The target is the probable penicillinase repressor from Planctomycetia, possibly a single domain of it. The binder is a 94-residue minibinder. Nothing here has been measured at the bench: structures and outcomes alike are computed, and whether any of these designs really binds is unknown.

Target sequence: MTKSTPPPLTESQREVMEVFWKHGEATVSEVREYLAGLGRHVARNTVQTTIVRLEAKGWAKHRECGRTFVYSAAQPKTRSLGVKVAQMVDRFFAGSPEDMVTALIEYRGLTEEEATRITAMIDEAAEKAKETSPKKTKSKATRKRGR
Starting binder sequence: MSAAERLLEFVRNPSAGDLEVLGYYVMRIMAGLTEEELEALKGNERLYLMAAWFMMTEFDDSIKEMSNEEFAELVRNNPELVLEYQRRYKRSVQ

Predicted starting complex, target first:
């Protein structure tokens, strides 16, 4: 039941998550410093509250380091991007990712470089699925038309 | 088989993990668009609205609350706003 995607991020929550994805881990004070470097001057209590909410949503986690907590991402950035793409496809392409991709290819086209990078990403994802999948998923079913 | 054909097969029946890969691809496209390329998407308004929505919702959750019609009106009446958000978006992903 709870294996699904965590709740969506607000813009302030996303700013904090970007710190964790970019820098790996950070204390509350370090998050404040990174945000200040971007021109975002946020009170310590506000950063703390944001991180507590991120933990409650399953986006962040902590470990103890002496007397303080060090925070990090519990979910990859790609999880957030997957949710966003699903919403975008639903809004603009009637729930069909194939229609979105078809429209992009027909209107914009793909360079050989882009096509190569996309193919590499697809192959990498398929390899990771085989490492974790039982045999019953049938390797031909995961890339039946693509071989 | 072309990479385009492989991509289309990939997205016909996407898993959650496949959507994450597609999301990364879309992010890379959006980050790489020039202002001229974004303006050219106006020739296919659905793609233009999609691109604007993808970039603008990075910074403004209220846009997610708009209907498709409300969002389309906002974008059509405020083309410089879309360019402003594109610049912010490109900075944020660098």
């Amino acid at each position: 039941m709870t294996k699904s995607t965590p709740p969506p991020l607000t813009e302030s929550q996303r700013e904090v998550m970007e710190v964790f994805w970019k820098h790996g881990e950070a204390t509350v004070s370090e998050v404040r410093e990174y945000l200040a470097g971007l021109g975002r001057h946020v009170a310590r209590n506000t950063v703390q509250t944001t991180i507590v909410r991120l933990e409650a949503k399953g986006w962040a986690k902590h470990r103890e380091c002496g007397r303080t907590f060090v925070y990090s991402a519990a979910q990859p950035k790609t999880r957030s991007l997957g949710v966003k793409v699903a919403q975008m496809v639903d809004r603009f392409f009637a729930g069909s990712p194939e229609d979105m991709v078809t429209a992009l290819i027909e209107y914009r086209g793909l360079t050989e470089e882009e096509a190569t990078r996309i193919t590499a990403m697809i192959d990498e994802a398929a390899e990771k699925a085989k490492e974790t999948s039982p045999k019953k998923t049938k390797s031909k079913a995961t890339r039946k038309r693509g071989r | 088989m072309s990479a385009a054909e492989r991509l289309l097969e990939f997205v016909r029946n996407p898993s959650a993990g496949d959507l994450e890969v597609l999301g990364y691809y879309v992010m890379r496209i959006m980050a790489g668009l020039t202002e001229e390329e974004l303006e050219a998407l106006k020739g296919n308004e659905r793609l233009y609205l999609m691109a604007a929505w993808f970039m603008m919702t990075e910074f403004d959750d209220s846009i997610k609350e708009m209907s498709n019609e409300e969002f389309a009106e906002l974008v059509r009446n405020n083309p410089e706003l879309v360019l402003e958000y594109q610049r912010r978006y490109k900075r944020s992903v660098q």

In the starting model, the binder lays several helices against the target. From binder helix 1, L7, L8 and V11 pack around target V101, with I105 and I118 close by, while R6 and R12 form salt bridges with target D123 and E98. Binder helix 2 adds Y24, Y25 and I29 along the same face. Binder helix 4 brings M50 and W53 to target M88 and F92, and its E58 pairs with target R14 and K84. Near the binder's C-terminal end, N68 hydrogen-bonds to target R91 and F71 packs against target F92. The interface is thus a greasy core with charged pairs around it.

Step 1 makes the substitution R46N in binder helix 4. R46 lies against target F92 and F93. Following R46N, the binder–target complex shows about unchanged predicted binding, so the best design so far keeps R46. N46 gives up the packing, but its side chain hydrogen-bonds to the backbone of target F92. That polar contact probably makes up for the lost surface.

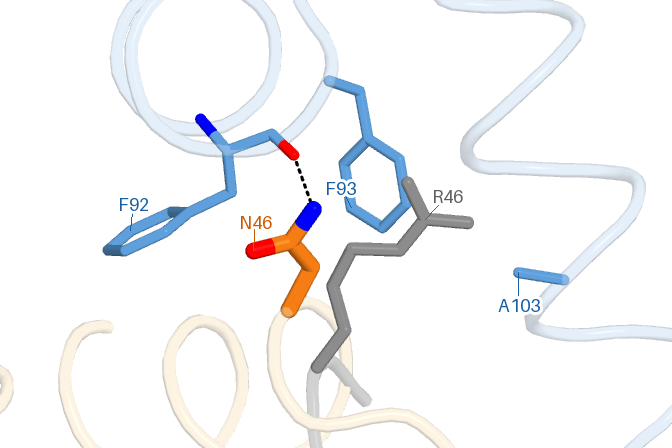
Close-up of R46N, with the old side chain in gray, the new one in orange and target residues F92, F93 and A103 in blue. Only one of the repeated predictions is pictured each time, with dashes for its possible hydrogen bonds; the discussion ignores those that don't recur across predictions.

Step 2 combines E58R in helix 4 with D60L in the loop after it. E58 forms salt bridges with target R14 and K84, though target E18 is a like charge nearby; D60 only grazes target E11. Introducing E58R and D60L into the binder decreases its predicted affinity for the target by a large margin, and neither is kept. The model no longer settles on a trustworthy pose. Arginine at 58 would put a positive charge beside two others, a likely problem, but the pair is not separated here.

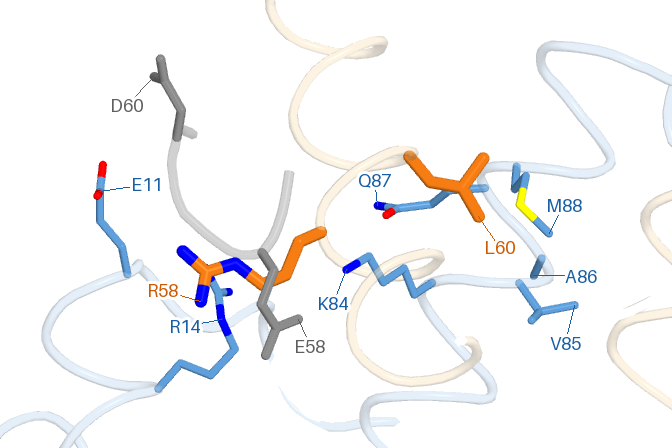
Close-up of E58R and D60L, the variant laid onto the earlier design's pose, with target residues E11, R14, K84, V85, A86, Q87 and M88.

Step 3 pairs L41Y in helix 3 with R46Q in helix 4. L41 packs on target Y107, and R46 on target F92 and F93. The binder bearing L41Y and R46Q is predicted to stick to the target about as well as the running best, which stays as it is. Y41 still packs on target Y107. Q46 keeps F93 and hydrogen-bonds through its side chain to the backbone of F92, so the polar swap again seems tolerable.

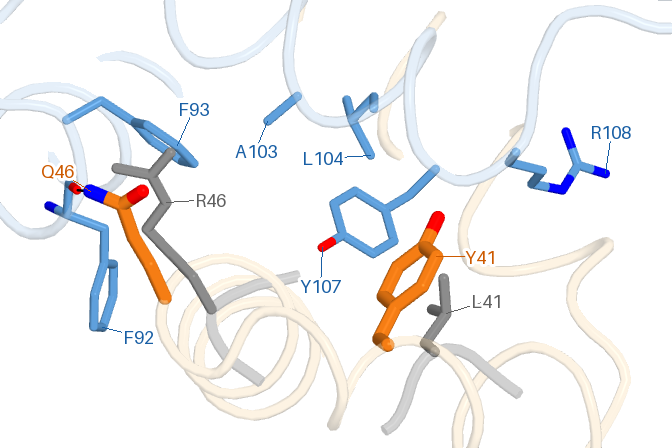
Close-up of R46Q and L41Y, with target residues F92, F93, A103, L104, Y107 and R108.

Step 4 tries A4V in helix 1 together with K64H in helix 5. A4 packs on target I105; K64 hovers near target L9, Q87 and R91 without a firm contact. Following A4V and K64H, the complex shows roughly unchanged binding by prediction, and neither substitution is carried forward. V4 reaches target L110 as well as I105, as a larger greasy side chain might, while H64 remains only loosely near Q87 and R91.

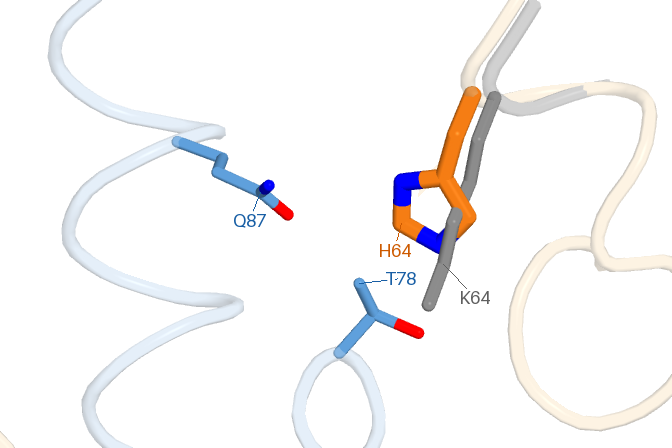
Close-up of K64H, the old binder laid onto the new pose, with target residues T78 and Q87.

Step 5 makes D61H in helix 5. D61 packs on target T10 and its side chain hydrogen-bonds to the backbone of target E11, even though E11 carries a like charge. Introducing D61H into the binder greatly decreases its predicted affinity for the target, so D61 stays. No dependable pose comes back. Histidine is bulkier and lacks the aspartate's full negative charge, and either difference may be enough to upset this spot.

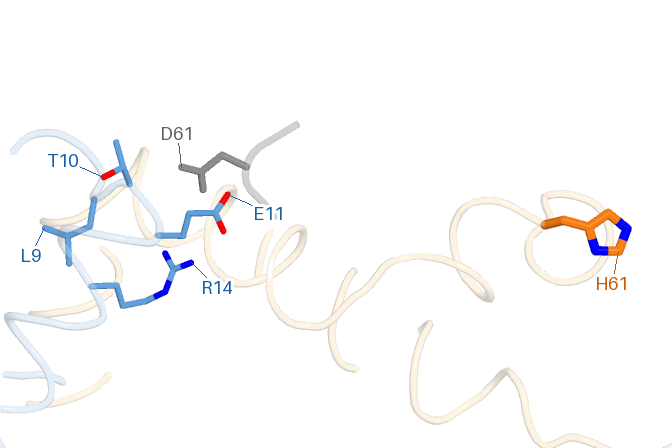
Close-up of D61H, the variant laid onto the earlier design's pose, with target residues L9, T10, E11 and R14.

Step 6 returns to helix 5 with K64A alone. K64 is the lysine that hovers near target L9, Q87 and R91. The binder bearing K64A is predicted to stick to the target better than the running best, and it becomes the best design so far. The backbone of A64 now hydrogen-bonds to target R91, and elsewhere the E20 side chain does the same with the backbone of target G82. Removing a long, positively charged side chain from near R91 probably eases the fit.

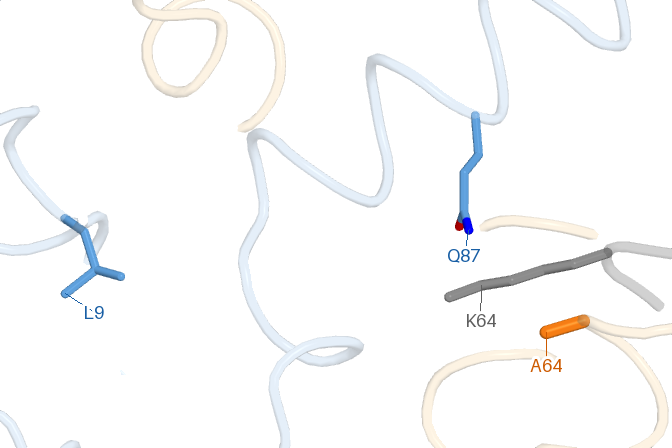
Close-up of K64A, with target residues L9 and Q87.

Step 7, now built on K64A, makes G32S near the end of helix 2. G32 has no steady contact with the target. Following G32S, the complex shows severely impaired binding in the prediction, and G32 is retained. The modelled pose loses its reliability. The contacts do not explain this; serine's extra bulk may disturb the binder's own fold.

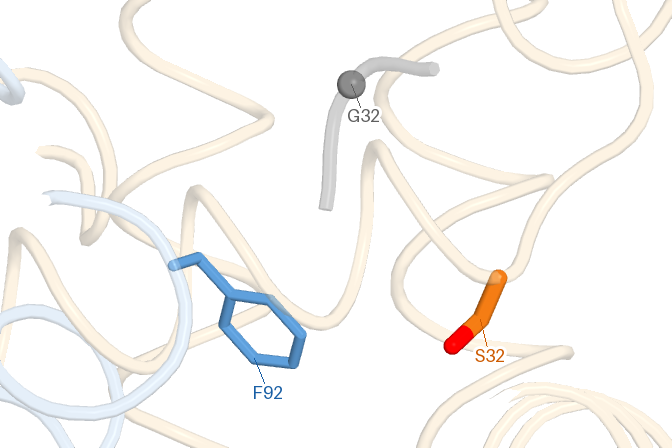
Close-up of G32S, the variant laid onto the earlier design's pose, with target residue F92.

Step 8 combines M27K in helix 2 with L33I in the following loop. M27 packs on target L81, and L33 comes only loosely near target Y107. Introducing M27K and L33I leaves the binder's predicted affinity for the target about unchanged, and the best design so far keeps both old residues. K27 still lies along L81, probably through the greasy part of its chain, and I33 sits much as L33 did.

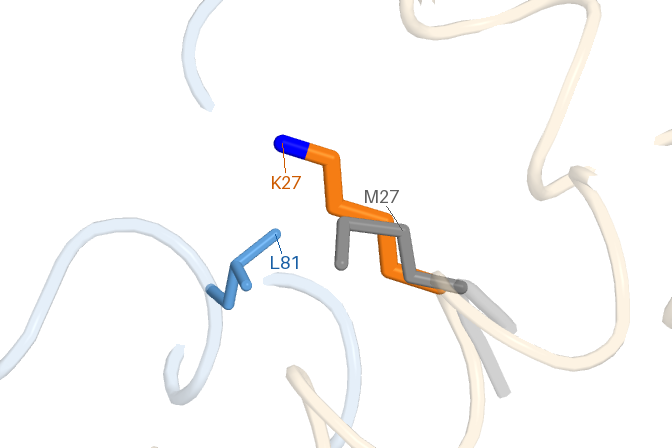
Close-up of M27K, the old binder laid onto the new pose, with target residue L81.

Step 9 makes A3V in helix 1, where A3 packs on target A115. The binder bearing A3V is expected to stick to the target worse than the running best, so A3 stays. V3 touches the same A115, and L47 even picks up target F93. The contact list therefore does not account for the loss, though valine's extra size may crowd a close approach between two small residues.

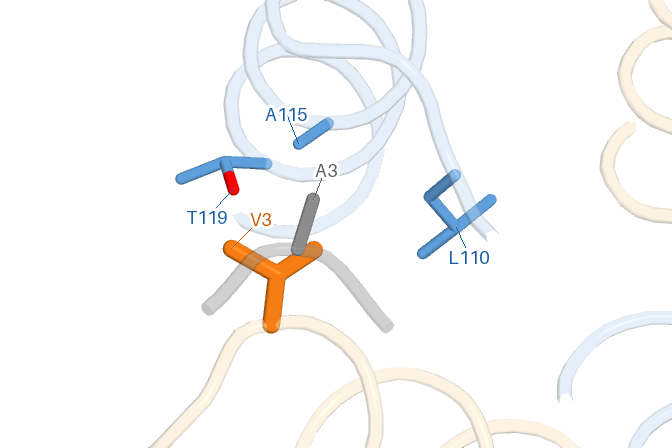
Close-up of A3V, with target residues L110, A115 and T119.

Step 10 puts D61Y and A64G together in helix 5. In the current model D61 has no steady target contact, while the backbone of A64 hydrogen-bonds to target R91. Following D61Y and A64G, the complex shows much impaired predicted binding, and both are dropped. No confident placement survives. Tyrosine removes the negative charge and adds bulk, as histidine does at 61, but glycine may also loosen the helix, so the blame stays shared.

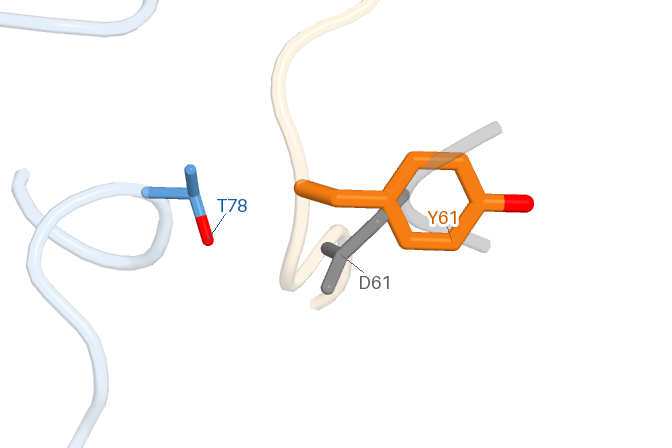
Close-up of D61Y, the variant laid onto the earlier design's pose, with target residue T78.

Step 11 joins Y24A in helix 2 to W53Y in helix 4. Y24 packs on target P8, R117, I118 and M121; W53 packs on target M88, R91 and F92. Introducing Y24A and W53Y sharply decreases the binder's predicted affinity for the target, and neither is kept. The pose is no longer dependable. Both substitutions shrink an aromatic side chain that covers the target, which probably hurts, but this step cannot say which matters more.

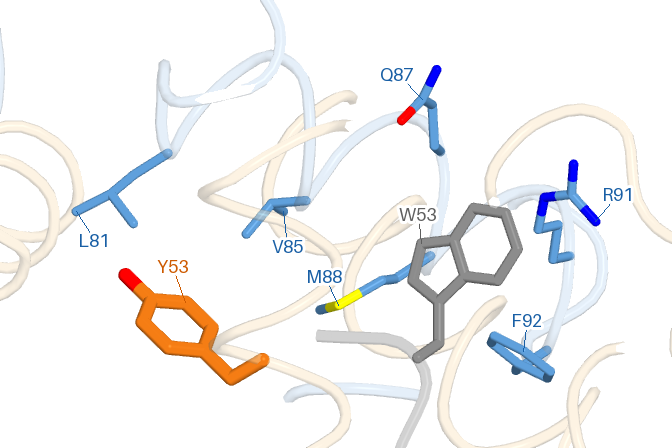
Close-up of W53Y, the variant laid onto the earlier design's pose, with target residues L81, V85, Q87, M88, R91 and F92.

Step 12 makes L47I in helix 4. L47 packs on target A103, L104 and Y107. The binder bearing L47I is predicted to stick to the target about as well as the running best, and L47 remains. I47 holds only Y107, and E20 loses its contacts with target G82. Isoleucine is as greasy as leucine, which may be why the reduced contact costs little.

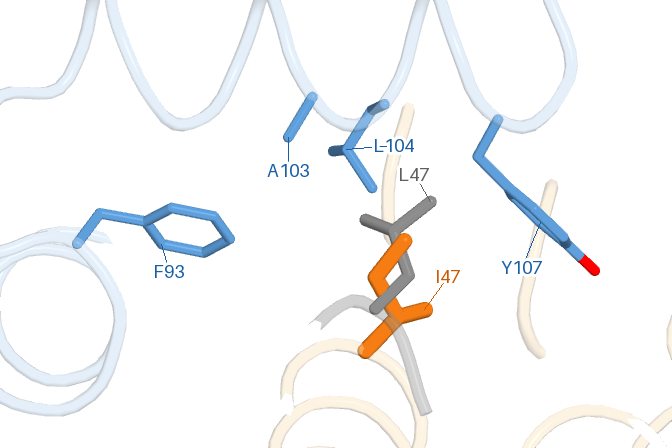
Close-up of L47I, with target residues F93, A103, L104 and Y107.

Step 13 changes helix 2 twice, with E20T and I29Y. The E20 side chain hydrogen-bonds to target S80 and to the backbone of target G82, and packs on L81 and G82; I29 packs on target L104 and R108. Following E20T and I29Y, the complex shows about the same predicted binding, so neither is adopted. T20 keeps only packing on target T78. Y29 stays on L104 and R108 and adds side-chain hydrogen bonds to their backbones, which may offset what E20 gives up.

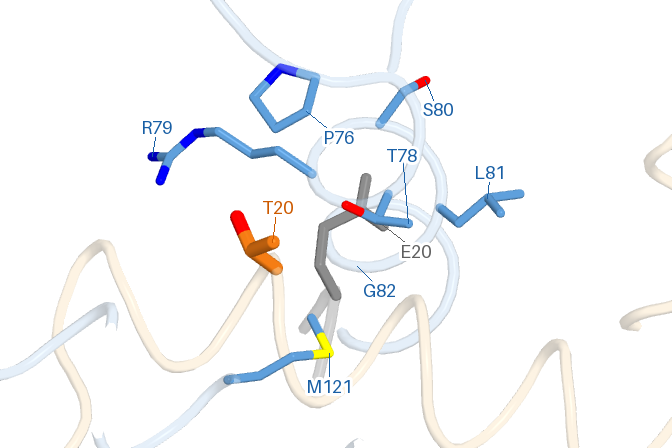
Close-up of E20T, with target residues P76, T78, R79, S80, L81, G82 and M121.

Step 14 combines L7Q in helix 1 with I29L in helix 2. L7 packs on target V101, I118 and I122, and I29 on target L104 and R108. Introducing L7Q and I29L strongly decreases the binder's predicted affinity for the target, and both old residues stay. The model finds no convincing pose. A polar glutamine in a greasy pocket is the likelier culprit, since I29L keeps its position greasy, but the two are not tested apart.

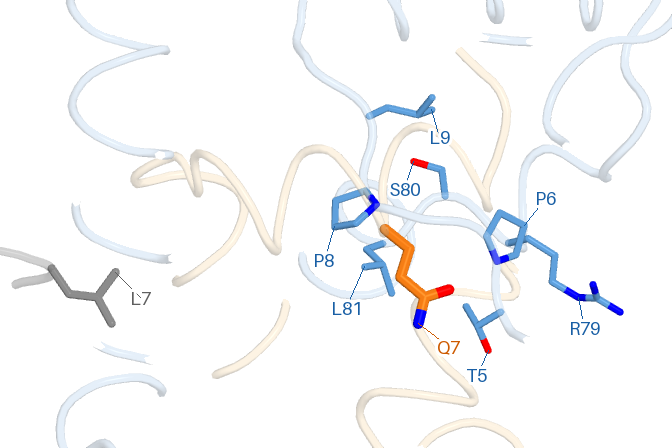
Close-up of L7Q, the variant laid onto the earlier design's pose, with target residues T5, P6, P8, L9, R79, S80 and L81.

Step 15 makes Q94M at the binder's last residue, which has no steady target contact. The binder bearing Q94M is predicted to stick to the target worse than the running best, so Q94 is retained. M94 has no steady contact either, and nothing at the interface explains the drop.

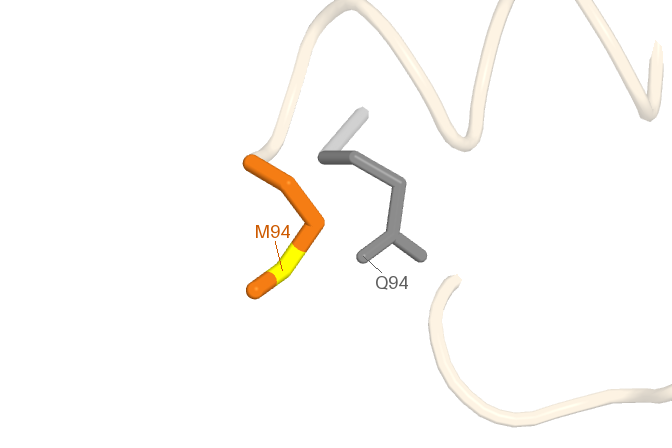
Close-up of Q94M, with no target residue close enough to be drawn.

Step 16 pairs G23Q in helix 2 with M66L in the loop before helix 6. G23 sits loosely near target L81 and V85; the backbone of M66 hydrogen-bonds to target R91. Following G23Q and M66L, the complex shows improved predicted binding, and both join K64A in the best design so far. The Q23 side chain hydrogen-bonds to the backbone of target G82 and packs on V85, while L66 keeps the backbone bond to R91. T57 also gains a hydrogen bond to target K84, and D61 a salt bridge with target R53. E20 lets go of G82, and M27 of L81. Q23 makes the clearer new contacts, but the gain belongs to the pair.

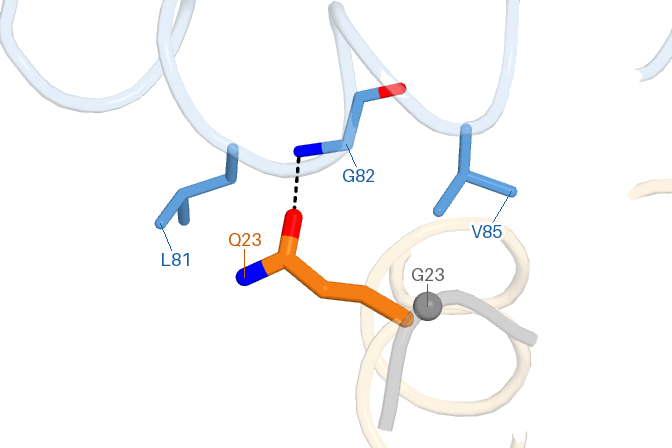
Close-up of G23Q, the old binder laid onto the new pose, with target residues L81, G82 and V85.

Step 17 makes F71L in helix 6, where F71 packs on target F92. Introducing F71L into the binder decreases its predicted affinity for the target by a wide margin, and F71 stays. No reliable pose remains. Leucine is greasy but not aromatic, and it probably covers F92 less well.

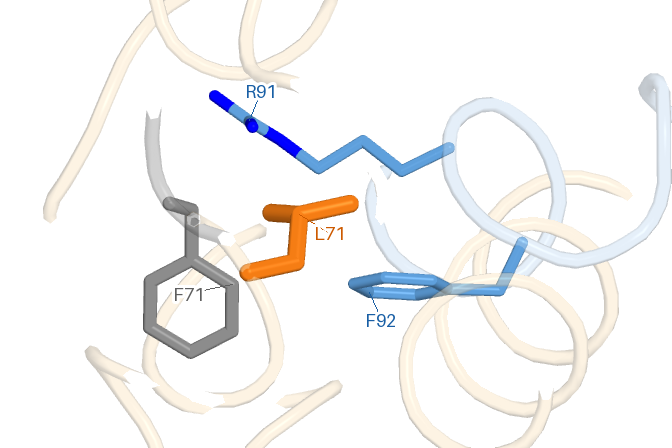
Close-up of F71L, the variant laid onto the earlier design's pose, with target residues R91 and F92.

Step 18 tests W53Y by itself in helix 4. W53 packs on target K84, Q87, M88, R91 and F92. The binder bearing W53Y is predicted to stick to the target worse than the running best, so W53 stays. Y53 hydrogen-bonds to Q87 and R91 and still packs on M88, R91 and F92, but it loses its packing on K84 and Q87. The smaller ring probably covers too little for the new polar contacts to repay.

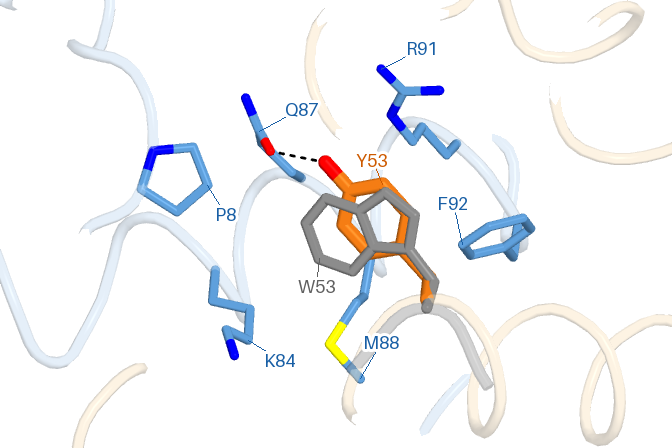
Close-up of W53Y, with target residues P8, K84, Q87, M88, R91 and F92.

The best design overall is therefore the starting binder with G23Q, K64A and M66L, and it is predicted to bind far better than the start.

Final binder sequence: MSAAERLLEFVRNPSAGDLEVLQYYVMRIMAGLTEEELEALKGNERLYLMAAWFMMTEFDDSIAELSNEEFAELVRNNPELVLEYQRRYKRSVQ

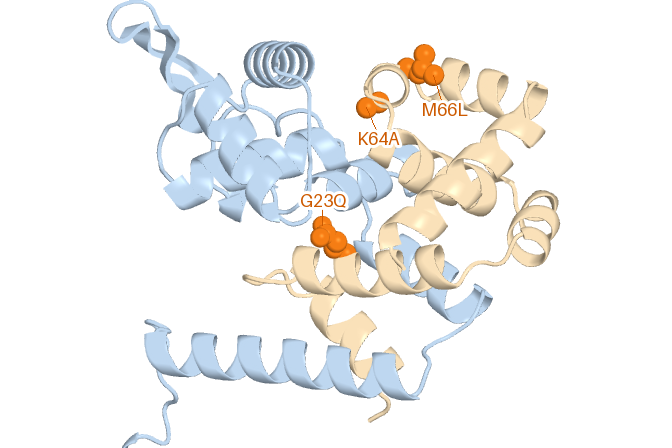
The whole final complex, with the target in pale blue, the binder in pale orange and the side chains that differ from the start as orange spheres.

What does this target want from a binder? The predictions favor broad aromatic cover around target F92: tryptophan at binder 53 and phenylalanine at 71, since a smaller side chain costs binding at each. They favor greasy side chains facing target V101 and I118, with L7 the probable example, though its only test came with I29L. Y24 likely matters too, but it was changed only alongside W53Y. Position 3 favors a residue as small as alanine.

Charge needs matching. Aspartate at 61 looks important, and in the final model it forms salt bridges with target R53 and K57. Glutamate at 58 faces target R14 and K84, so a positive charge there is best avoided, though E58R was tried only with D60L. At 64, near target R91, small alanine is favored over lysine. Glutamine at 23 offers a polar reach to target G82, with its benefit still tied to M66L.

Other positions look forgiving: 46 accepts asparagine, and glutamine in combination, while 47 accepts isoleucine. Finally, G32 and Q94 are best left alone in these predictions, even though their contacts do not say why.